Covering a greasy strand patch ringed by acids: mutations on a two-helix minibinder

How can one small protein cover a surface that is greasy in the middle and charged around the edge? That is the problem posed by this target, an Imm10 family immunity protein from Chitinilyticum (the sequence may be a single domain of it). Immunity proteins of this broad kind protect bacteria from toxins. The binder is a 71-residue minibinder that presents two helices. All structures and outcomes here are computed by a structure prediction model; no experiment has tested them.

Target sequence: MPDAFHPIRVDQFHASHDSDEDILTVAFAEGNDPDPENYLILESGEPDELGRCYFEIGDRANSGYDGFAGWSLAGRQIVLHFTAACAQRFTCPGLVLALPDDVEIATVTAALQQALGITAPPLGQHTWPPILP

Starting binder sequence: NEEEGETEAEKKKRRRIRRLQKQIGHLFRKFEFNKFIMAKQGDPEKERAAIAKFIPEYPELQRQLFEAKLQ

Here is the predicted structure of the unmutated complex.
Amino acid sequence: MPDAFHPIRVDQFHASHDSDEDILTVAFAEGNDPDPENYLILESGEPDELGRCYFEIGDRANSGYDGFAGWSLAGRQIVLHFTAACAQRFTCPGLVLALPDDVEIATVTAALQQALGITAPPLGQHTWPPILP
Amino acid sequence: NEEEGETEAEKKKRRRIRRLQKQIGHLFRKFEFNKFIMAKQGDPEKERAAIAKFIPEYPELQRQLFEAKLQ
Repeated sequence: MPDAFHPIRVDQFHASHDSDEDILTVAFAEGNDPDPENYLILESGEPDELGRCYFEIGDRANSGYDGFAGWSLAGRQIVLHFTAACAQRFTCPGLVLALPDDVEIATVTAALQQALGITAPPLGQHTWPPILP
Repeated sequence: NEEEGETEAEKKKRRRIRRLQKQIGHLFRKFEFNKFIMAKQGDPEKERAAIAKFIPEYPELQRQLFEAKLQ
């Protein structure tokens, strides 16, 4: 079975910081349902024995820590690559976040850089160009 | 403020407490995101359905945490 990236149209985007626990939450959801079925939640905080960045994709069962190896921007799409372990677990290479025109790319990419603690791949090692100033 | 030389039982208890605390936090922040989406809506039935889905899990996790701390 060919693997395909799992798409999420970003109809909802939210980022916030909980100063009491020093946790950054970055969340994406498709549609306007208050209980979305197609979503990504990232929670980044101080690393511990469980990990640094919690992720949850569509269901609390589809969750873990530190599941992404990198990401890149191609036009208005953000491609998130799973680690090898998560790609095997989910039988999926990663996620694609499709940003509608009313979503500011710079705001989303800044939030992802903060939450994931990783940057776009170096120039020339990815099929999409890196994020440039 | 944990002392050096924790027994294996004490380590297991501490790890269970931390995992429960993490689970409660993740559920709370997921609920906050759902409320953010609700704030953009005007559909009270969808809001109630979303709230009802998360309410039972939250008290059960809090109960488990309370019991774990008592042991």

On the target, the strands offer nonpolar and aromatic side chains such as Ile23, Ala27, Phe28, Ile41, Tyr54 and Tyr65. Acids lie among and around them: Glu21, Glu43, Glu56, Asp48 and Glu49. A loop adds Asn32, Pro34 and Asp35, and Arg60 is a basic exception. A binder must therefore place nonpolar, polar and charged groups each where they suit. In every trial, mutations are made on the best design so far, and they are kept only if the calculation prefers the result.

1. Trial 1. What happens when three polar or charged positions along the binder's helix 1 change together, as K22Y/K30D/K40T?
Result: The modelled interface deteriorates badly, and the mutations are dropped. Before, binder Lys22 pairs with target Asp48 and rests on Leu50, Lys30 bonds to Tyr39 and pairs with Glu56, and Lys40 hydrogen-bonds to Gln12. Afterwards the model finds no placement it can trust. K30D would set an acid near the target's acidic Glu56, which probably hurts, but the trial cannot separate the three changes.

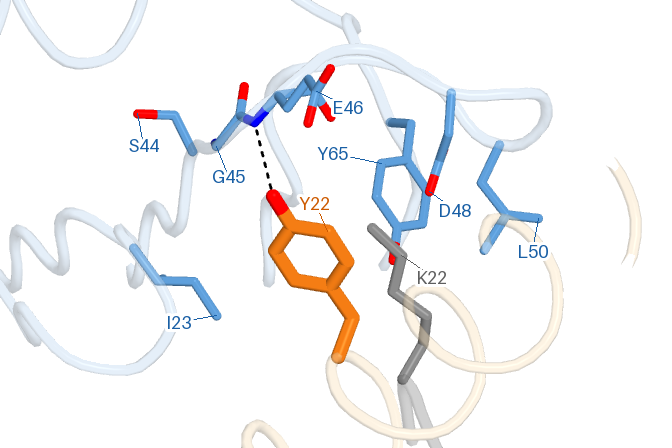
Close-up of K22Y near target residues Asp48, Leu50 and Tyr65, with the old side chain gray, the new one orange and the target's residues blue. The close-ups each come from a single predicted structure, whose polar contacts are dashed; the text follows the consensus of the predictions, so the two can differ.

2. Trial 2. How does the binder respond to H26Y/I37T in helix 1 combined with L61V in helix 2?
Result: This combination is strongly disfavored by the calculation, so the best design so far stands. Binder His26 had hydrogen bonds to target Glu43 and Tyr65 and also touched Tyr54; Ile37 lay against Gln12, Pro34 and Pro36; Leu61 only grazed Arg60. None of these contacts can be read reliably in the new model. Threonine is smaller and more polar than isoleucine, a possible handicap beside the prolines, but the blame cannot be divided.

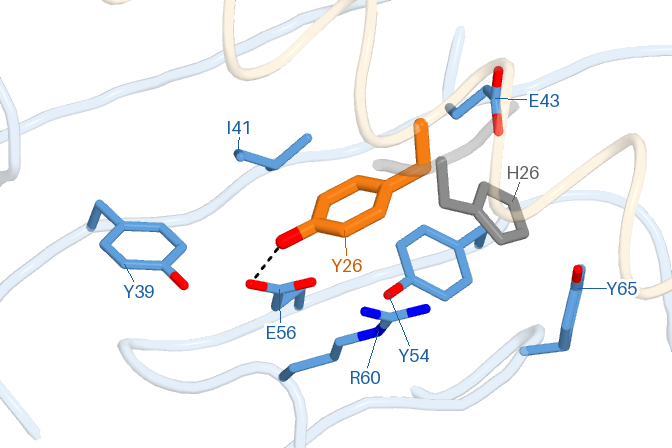
Close-up of H26Y, with target residues Glu43, Tyr54 and Tyr65 among those drawn.

3. Trial 3. What does H26L do on its own, in the middle of helix 1?
Result: The predicted effect is strongly negative, and histidine stays. Here the change is isolated. Binder His26 hydrogen-bonds to target Glu43 and Tyr65 while packing on both and on Tyr54; with leucine, the model offers no dependable pose. A likely reason is polarity: leucine can fill space, but its side chain cannot form hydrogen bonds.

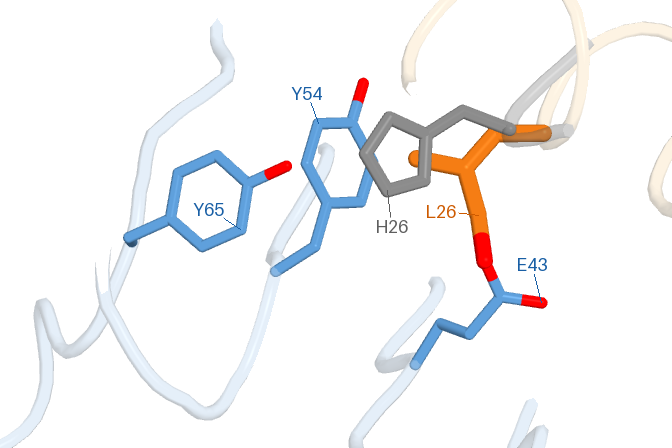
Close-up of H26L beside target residues Glu43, Tyr54 and Tyr65.

4. Trial 4. Can helix 1 carry an acid at position 33, through F33D?
Result: No; the variant is expected to be a far weaker binder, and it is set aside. Binder Phe33 reaches across the target's strands, touching Gln12, His14, Ala27, Phe28, Ala29 and Ile41. With aspartate there, the complex loses any convincing placement. The probable cause is a small, charged group replacing a large aromatic one against a mostly nonpolar surface.

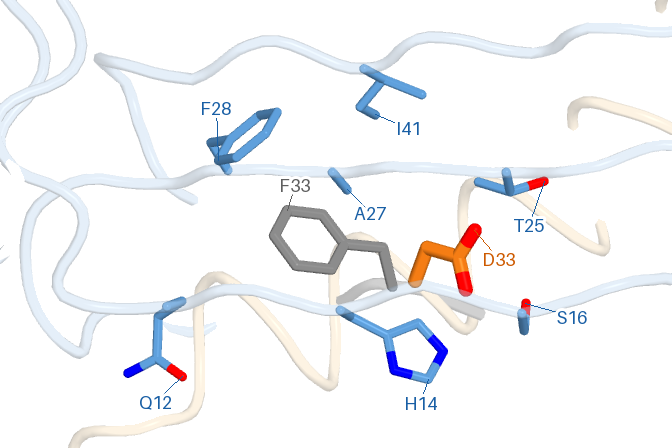
Close-up of F33D, the variant laid onto the earlier design's pose, near target residues His14, Ala27, Phe28 and Ile41.

5. Trial 5. What follows from M38E, near the end of helix 1?
Result: The modelled interface deteriorates, though less drastically than in the trials above, and methionine is retained. Binder Met38 packs on target Pro34; Glu38 keeps no lasting contact with the target. Methionine's nonpolar side chain probably suits proline better than a charged carboxylate does.

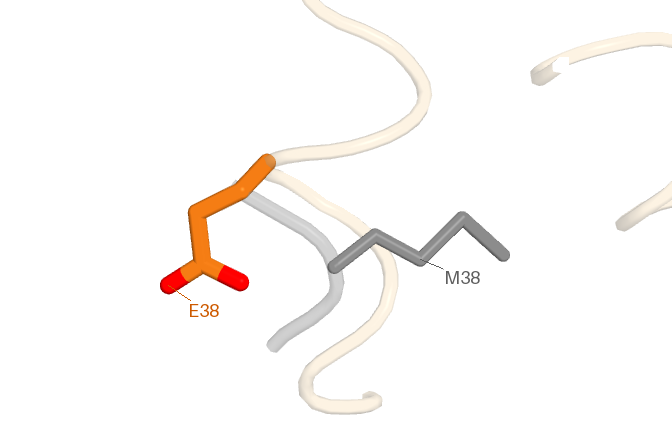
Close-up of M38E, the old binder laid onto the new pose, with no target residue close enough to be drawn.

6. Trial 6. Does a longer acid behave differently at position 33 of helix 1, as F33E?
Result: The calculation disfavors it heavily, and phenylalanine remains in the best design so far. Phe33's broad contact with the target, from Gln12 and His14 to Phe28 and Ile41, gives way to a model without a credible pose. Glutamate is longer than the aspartate of trial 4 but carries the same negative charge, so charge on this greasy patch is a reasonable suspect.

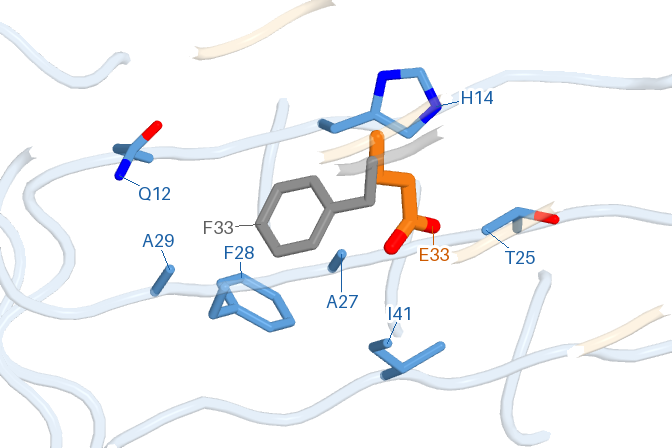
Close-up of F33E near target residues His14, Ala27, Phe28 and Ile41.

7. Trial 7. What if a positive charge near the start of helix 1 is exchanged for a nonpolar side chain, by R15M?
Result: The modelled interface improves, and R15M is carried forward. Binder Arg15 made only slight contact with target Glu49 and Leu50, whereas Met15 packs against both. The gain may come from methionine's nonpolar side chain resting on Leu50. Basic residues might seem the natural choice beside an acid, but here the arginine was forming no salt bridge that could be lost.

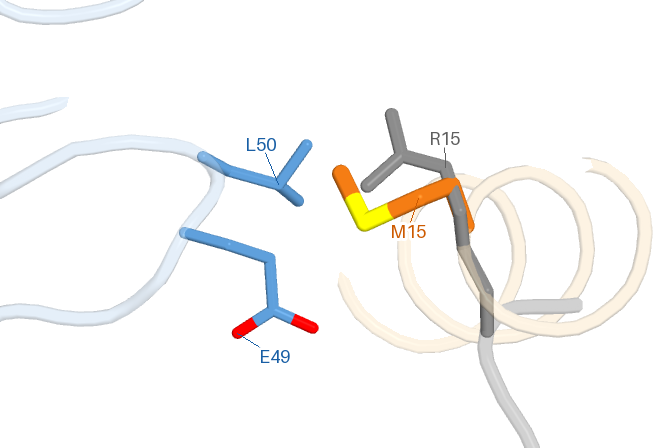
Close-up of R15M beside target residues Glu49 and Leu50.

8. Trial 8. How do Q23E/L27F in helix 1 and L61Y in helix 2 act together?
Result: The combination is expected to be a weaker binder and is not kept. Binder Tyr61 does gain a hydrogen bond to target Arg60 and packs on it, where Leu61 had only grazed it. Phe27 still brushes Arg60, and Glu23 loses the faint touch that Gln23 had. Meanwhile Lys30 gives up its hydrogen bond to Tyr39 and its salt bridge with Glu56, pairing with Asp35 instead. That loss may outweigh the gain, but no single mutation can be held responsible.

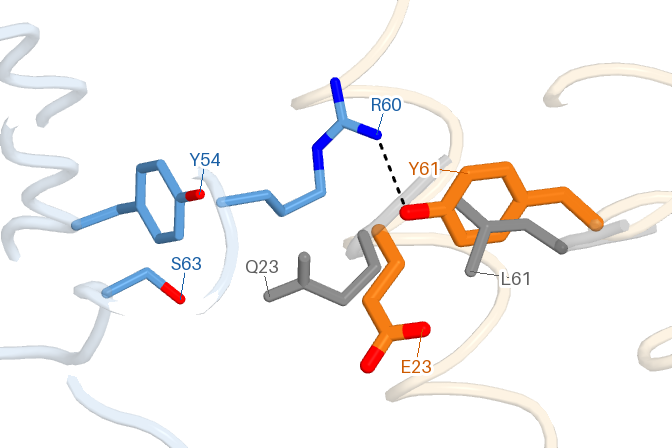
Close-up of L61Y and Q23E near target residues Tyr54, Arg60 and Ser63.

9. Trial 9. What is the effect of H26M/I37L in helix 1 with E47Y in helix 2?
Result: The predicted effect is strongly negative, leaving the best design so far unchanged. The model can no longer place the complex with confidence. Before, binder His26 bonded to target Glu43 and Tyr65, Ile37 packed on Gln12, Pro34 and Pro36, and Glu47 merely skimmed Pro34. Methionine, like the leucine of trial 3, cannot replace histidine's hydrogen bonds, which may contribute; the other two changes remain unjudged.

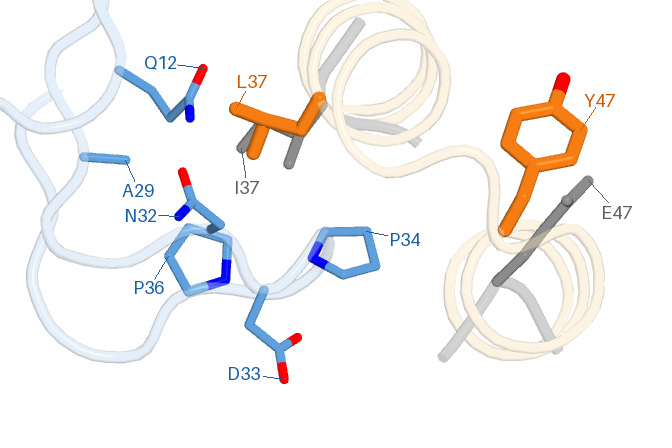
Close-up of I37L and E47Y near target residues Gln12, Asn32, Pro34 and Pro36.

10. Trial 10. What becomes of helix 1 when three of its positions change at once, as H26F/K30M/F33P?
Result: The modelled interface collapses, and all three mutations are discarded. The starting roles were distinct: binder His26 bonded to target Glu43 and Tyr65, Lys30 bonded to Tyr39 and paired with Glu56, and Phe33 covered the patch around Phe28. No reliable pose replaces them. Proline commonly disrupts a helix when placed within it, so F33P is a plausible contributor, but the test does not isolate it.

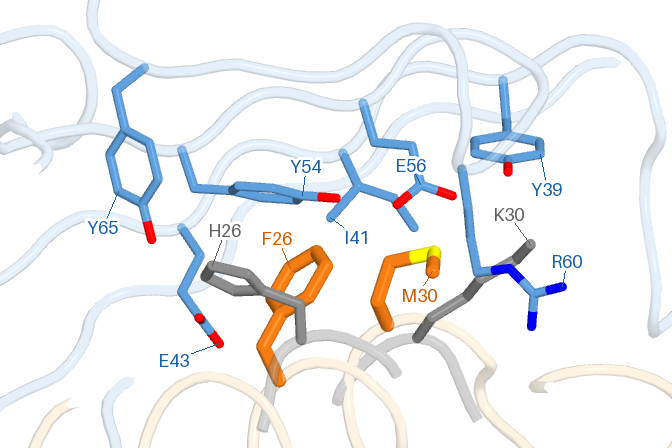
Close-up of H26F and K30M near target residues Tyr39, Glu43, Glu56 and Tyr65.

11. Trial 11. What does one more carbon in the side chain do at position 34 of helix 1, by N34Q?
Result: The calculation favors the longer side chain, and N34Q joins the best design so far. Binder Asn34 packed on target Pro34; Gln34 keeps that packing and adds a hydrogen bond to the proline's backbone. Its extra length probably helps it reach. The gain has costs elsewhere: Arg18 loses a salt bridge with Asp48, Gln41 loses a hydrogen bond to the backbone of Asn32, and binder Glu2 now lies near the like-charged Glu49.

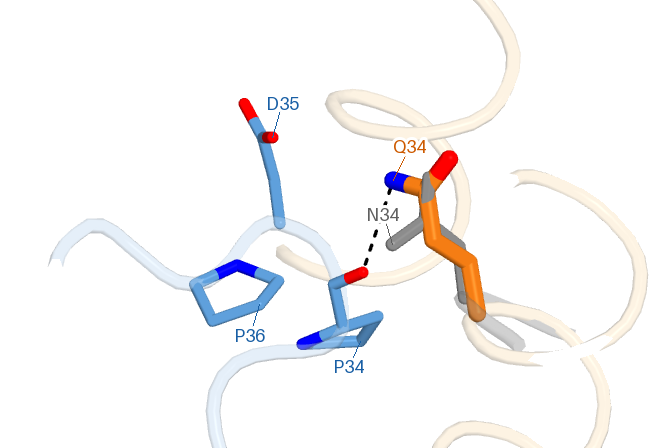
Close-up of N34Q near target residues Pro34, Asp35 and Pro36.

12. Trial 12. How does the binder fare with H26Y/F33D in helix 1 and A50R in helix 2?
Result: It is expected to bind far more weakly, so nothing is carried forward. The model yields no trustworthy arrangement in place of His26's bonds to target Glu43 and Tyr65, Phe33's packing across the strands, and Ala50's contact with Pro34. Since F33D alone was already strongly disfavored in trial 4, its misplaced charge is probably part of the problem. What H26Y and A50R add cannot be told.

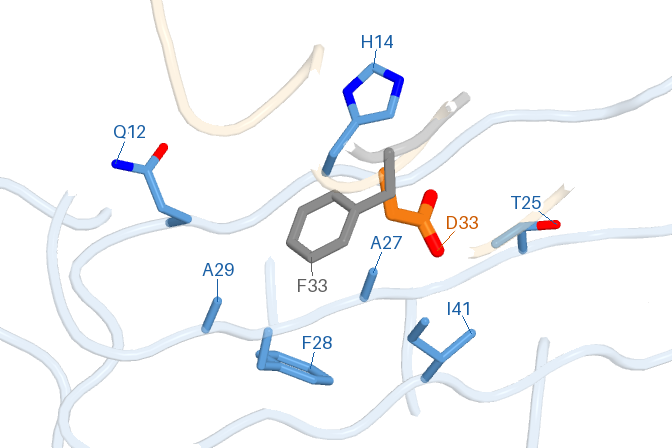
Close-up of F33D, the variant laid onto the earlier design's pose, near target residues His14, Ala27, Phe28 and Ile41.

13. Trial 13. What happens if helix 2 loses a positive charge through K53V?
Result: The modelled interface deteriorates severely, and lysine stays. Binder Lys53 packs on target Asp35 and forms a salt bridge with it; Val53 holds no steady contact. Valine has no charge to offer the acid, which is the likeliest local reason. The change also reaches further: Arg14 loses its salt bridge with Glu49 and Ala50 its packing on Pro34, while Gln41 regains a hydrogen bond to Asn32's backbone and Glu2 moves out of Glu49's reach.

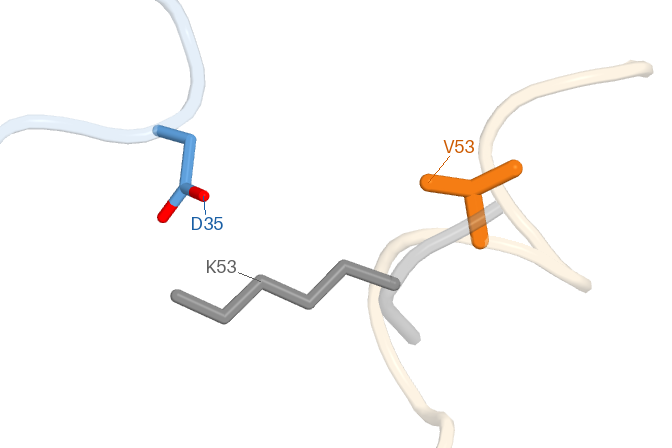
Close-up of K53V beside target residue Asp35.

14. Trial 14. Does it matter if the acid at position 57 of helix 2 becomes shorter, as E57D?
Result: It does, and the shorter acid is disfavored by the calculation, so glutamate is kept. The contacts point the other way: binder Glu57 barely met target Arg60 in the preceding model, while Asp57 forms a salt bridge with it. The listed contacts therefore do not explain the decline. A new salt bridge is no guarantee of a better predicted complex.

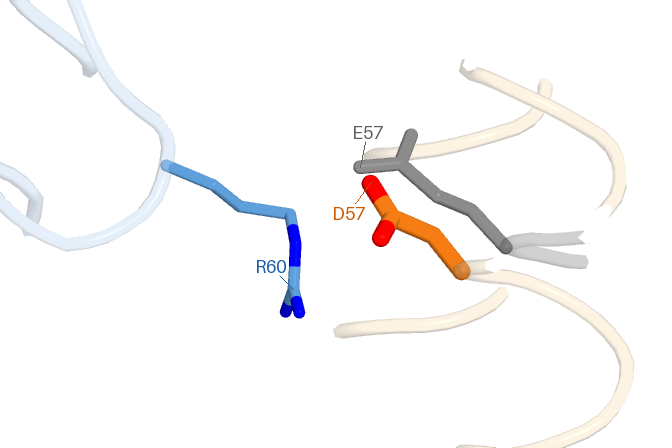
Close-up of E57D beside target residue Arg60.

15. Trial 15. What do K11Y/Q41V in helix 1 and E47D in helix 2 do in combination?
Result: The predicted effect is positive, and all three mutations are carried forward. Position 11 touches nothing on the target before or after. Binder Gln41 had packed on target Pro34, whereas Val41 packs on Asn32; Asp47 grazes Pro34 just as Glu47 did. Elsewhere Glu2 no longer crowds the like-charged Glu49, which may help, while Lys53 loses its packing on Asp35. The improvement belongs to the set, with no one mutation singled out.

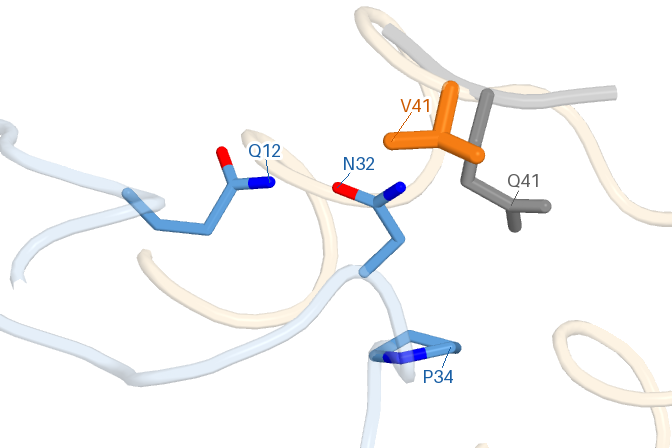
Close-up of Q41V near target residues Gln12, Asn32 and Pro34.

16. Trial 16. Can a helix 2 residue that makes no contact with the target be changed freely, as in Y58D?
Result: Not here; the modelled interface deteriorates greatly, and tyrosine remains. Position 58 lacks target contact in both models, so the cause must be indirect. Perhaps the swap of a large aromatic for a small charged group disturbs the binder itself, though the contacts cannot show this. Binder Gln34 loses its packing on target Pro34 and Glu57 its salt bridge with Arg60, despite new contacts from Leu27 to Arg60 and from Ile37 to Pro36.

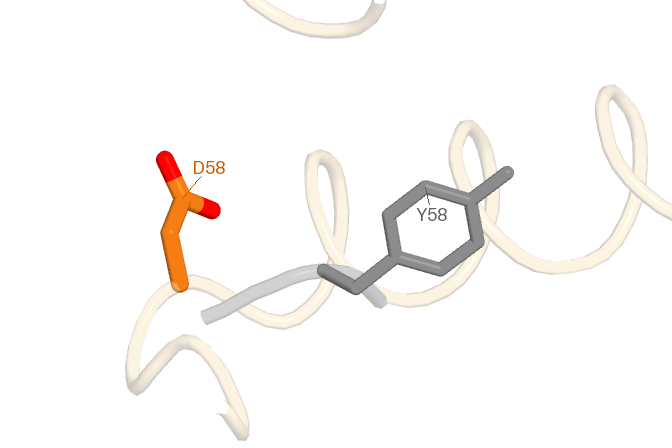
Close-up of Y58D, the old binder laid onto the new pose, with no target residue close enough to be drawn.

17. Trial 17. What does N1G change, in the loop at the very start of the binder?
Result: Essentially nothing: the calculation rates the two about equally, and asparagine is left in place. Neither Asn1 nor Gly1 makes steady contact with the target, which fits the neutral outcome.

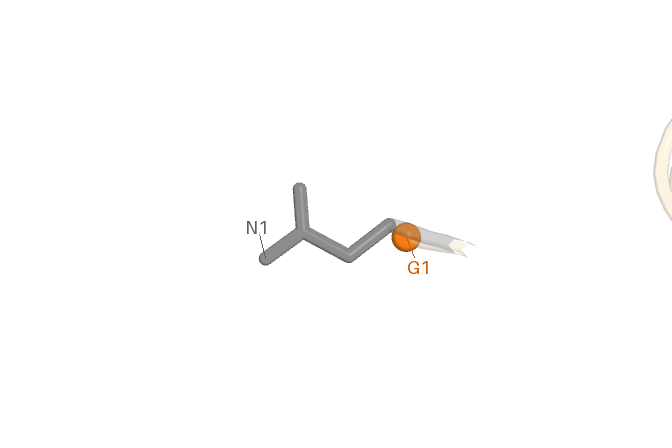
Close-up of N1G, with no target residue close enough to be drawn.

18. Trial 18. Can position 33 of helix 1 accept another aromatic, through F33Y?
Result: The variant is expected to be a weaker binder, although the loss is smaller than with either acid, and phenylalanine stays. Tyr33 still packs on target His14, Ala27 and Ile41, but contact with Gln12, Phe28 and Ala29 disappears. The added polar hydroxyl probably sits poorly on this nonpolar patch. Elsewhere Arg18 loses a salt bridge with Glu49, while Lys53 regains packing on Asp35.

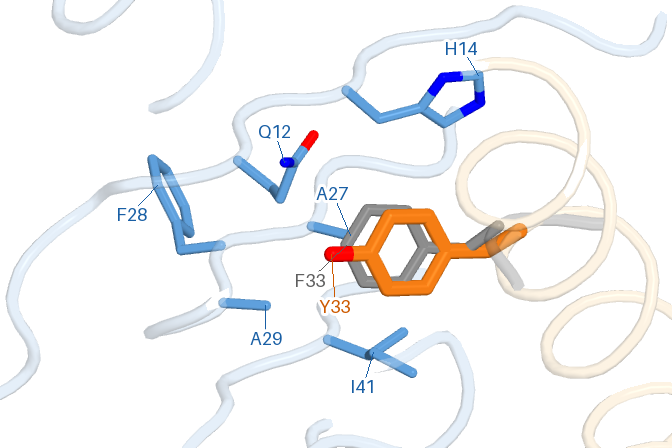
Close-up of F33Y near target residues His14, Ala27, Phe28 and Ile41.

19. Trial 19. How does K30H in helix 1 behave alongside R48A/P59A in helix 2?
Result: The prediction is level with the best design so far, which therefore stays as it was. Binder His30 still packs on target Tyr39 and Ile41 and hydrogen-bonds to Glu56, replacing Lys30's salt bridge there and its bond to Tyr39. Positions 48 and 59 touch no target residue in either model. Leu27 gains packing on Arg60 as Arg14 loses its salt bridge with Glu49. Histidine may be a workable substitute, but small effects could be cancelling one another.

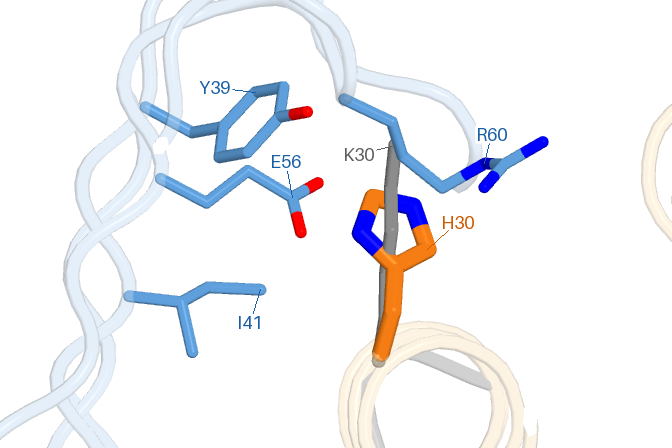
Close-up of K30H near target residues Tyr39, Ile41 and Glu56.

The overall best is the design reached in trial 15. It combines R15M, N34Q, K11Y, Q41V and E47D, and is predicted to be a far stronger binder than the starting design.

Final binder sequence: NEEEGETEAEYKKRMRIRRLQKQIGHLFRKFEFQKFIMAKVGDPEKDRAAIAKFIPEYPELQRQLFEAKLQ

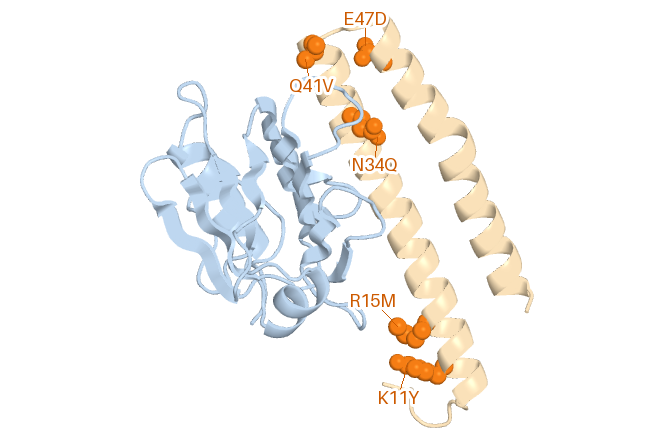
The whole final complex, with the target pale blue, the binder pale orange and the side chains that differ from the start shown as orange spheres.

What this target wants from a binder

The predictions favor a helix whose center is nonpolar and whose flanks answer the target's acids. Position 33 is the clearest case. Phenylalanine covers the patch around target Ala27, Phe28 and Ile41; tyrosine is weaker there, and either acid is far worse. Position 26 favors histidine, which bonds to Glu43 and Tyr65. Leucine fails there alone, while tyrosine, methionine and phenylalanine fail only in company, so the case against those three is less certain.

Around this center, basic side chains suit the acids. Lys53 facing target Asp35 has the best support, since valine alone is strongly disfavored. At position 30, lysine pairs with Glu56, and histidine seems tolerable; aspartate and methionine appear only in failed combinations. Lys22 facing Asp48 and Arg29 facing Glu21 and Glu43 look useful in the model, but the first was never tested alone and the second was not tested at all.

Near target Pro34, the predictions favor the nonpolar Met38 over glutamate, and a glutamine at position 34 long enough to bond to the proline's backbone. Near Glu49 and Leu50, Met15 does better than arginine, so an acidic neighbor does not always call for a basic residue. Facing Arg60, glutamate at position 57 is preferred to aspartate, for reasons the contacts leave open.

What to avoid, then, is negative charge on the greasy patch or against Pro34, and the loss of the lysine that answers Asp35. Residues out of the target's reach deserve care too: the first residue tolerates change, but Tyr58 does not tolerate aspartate.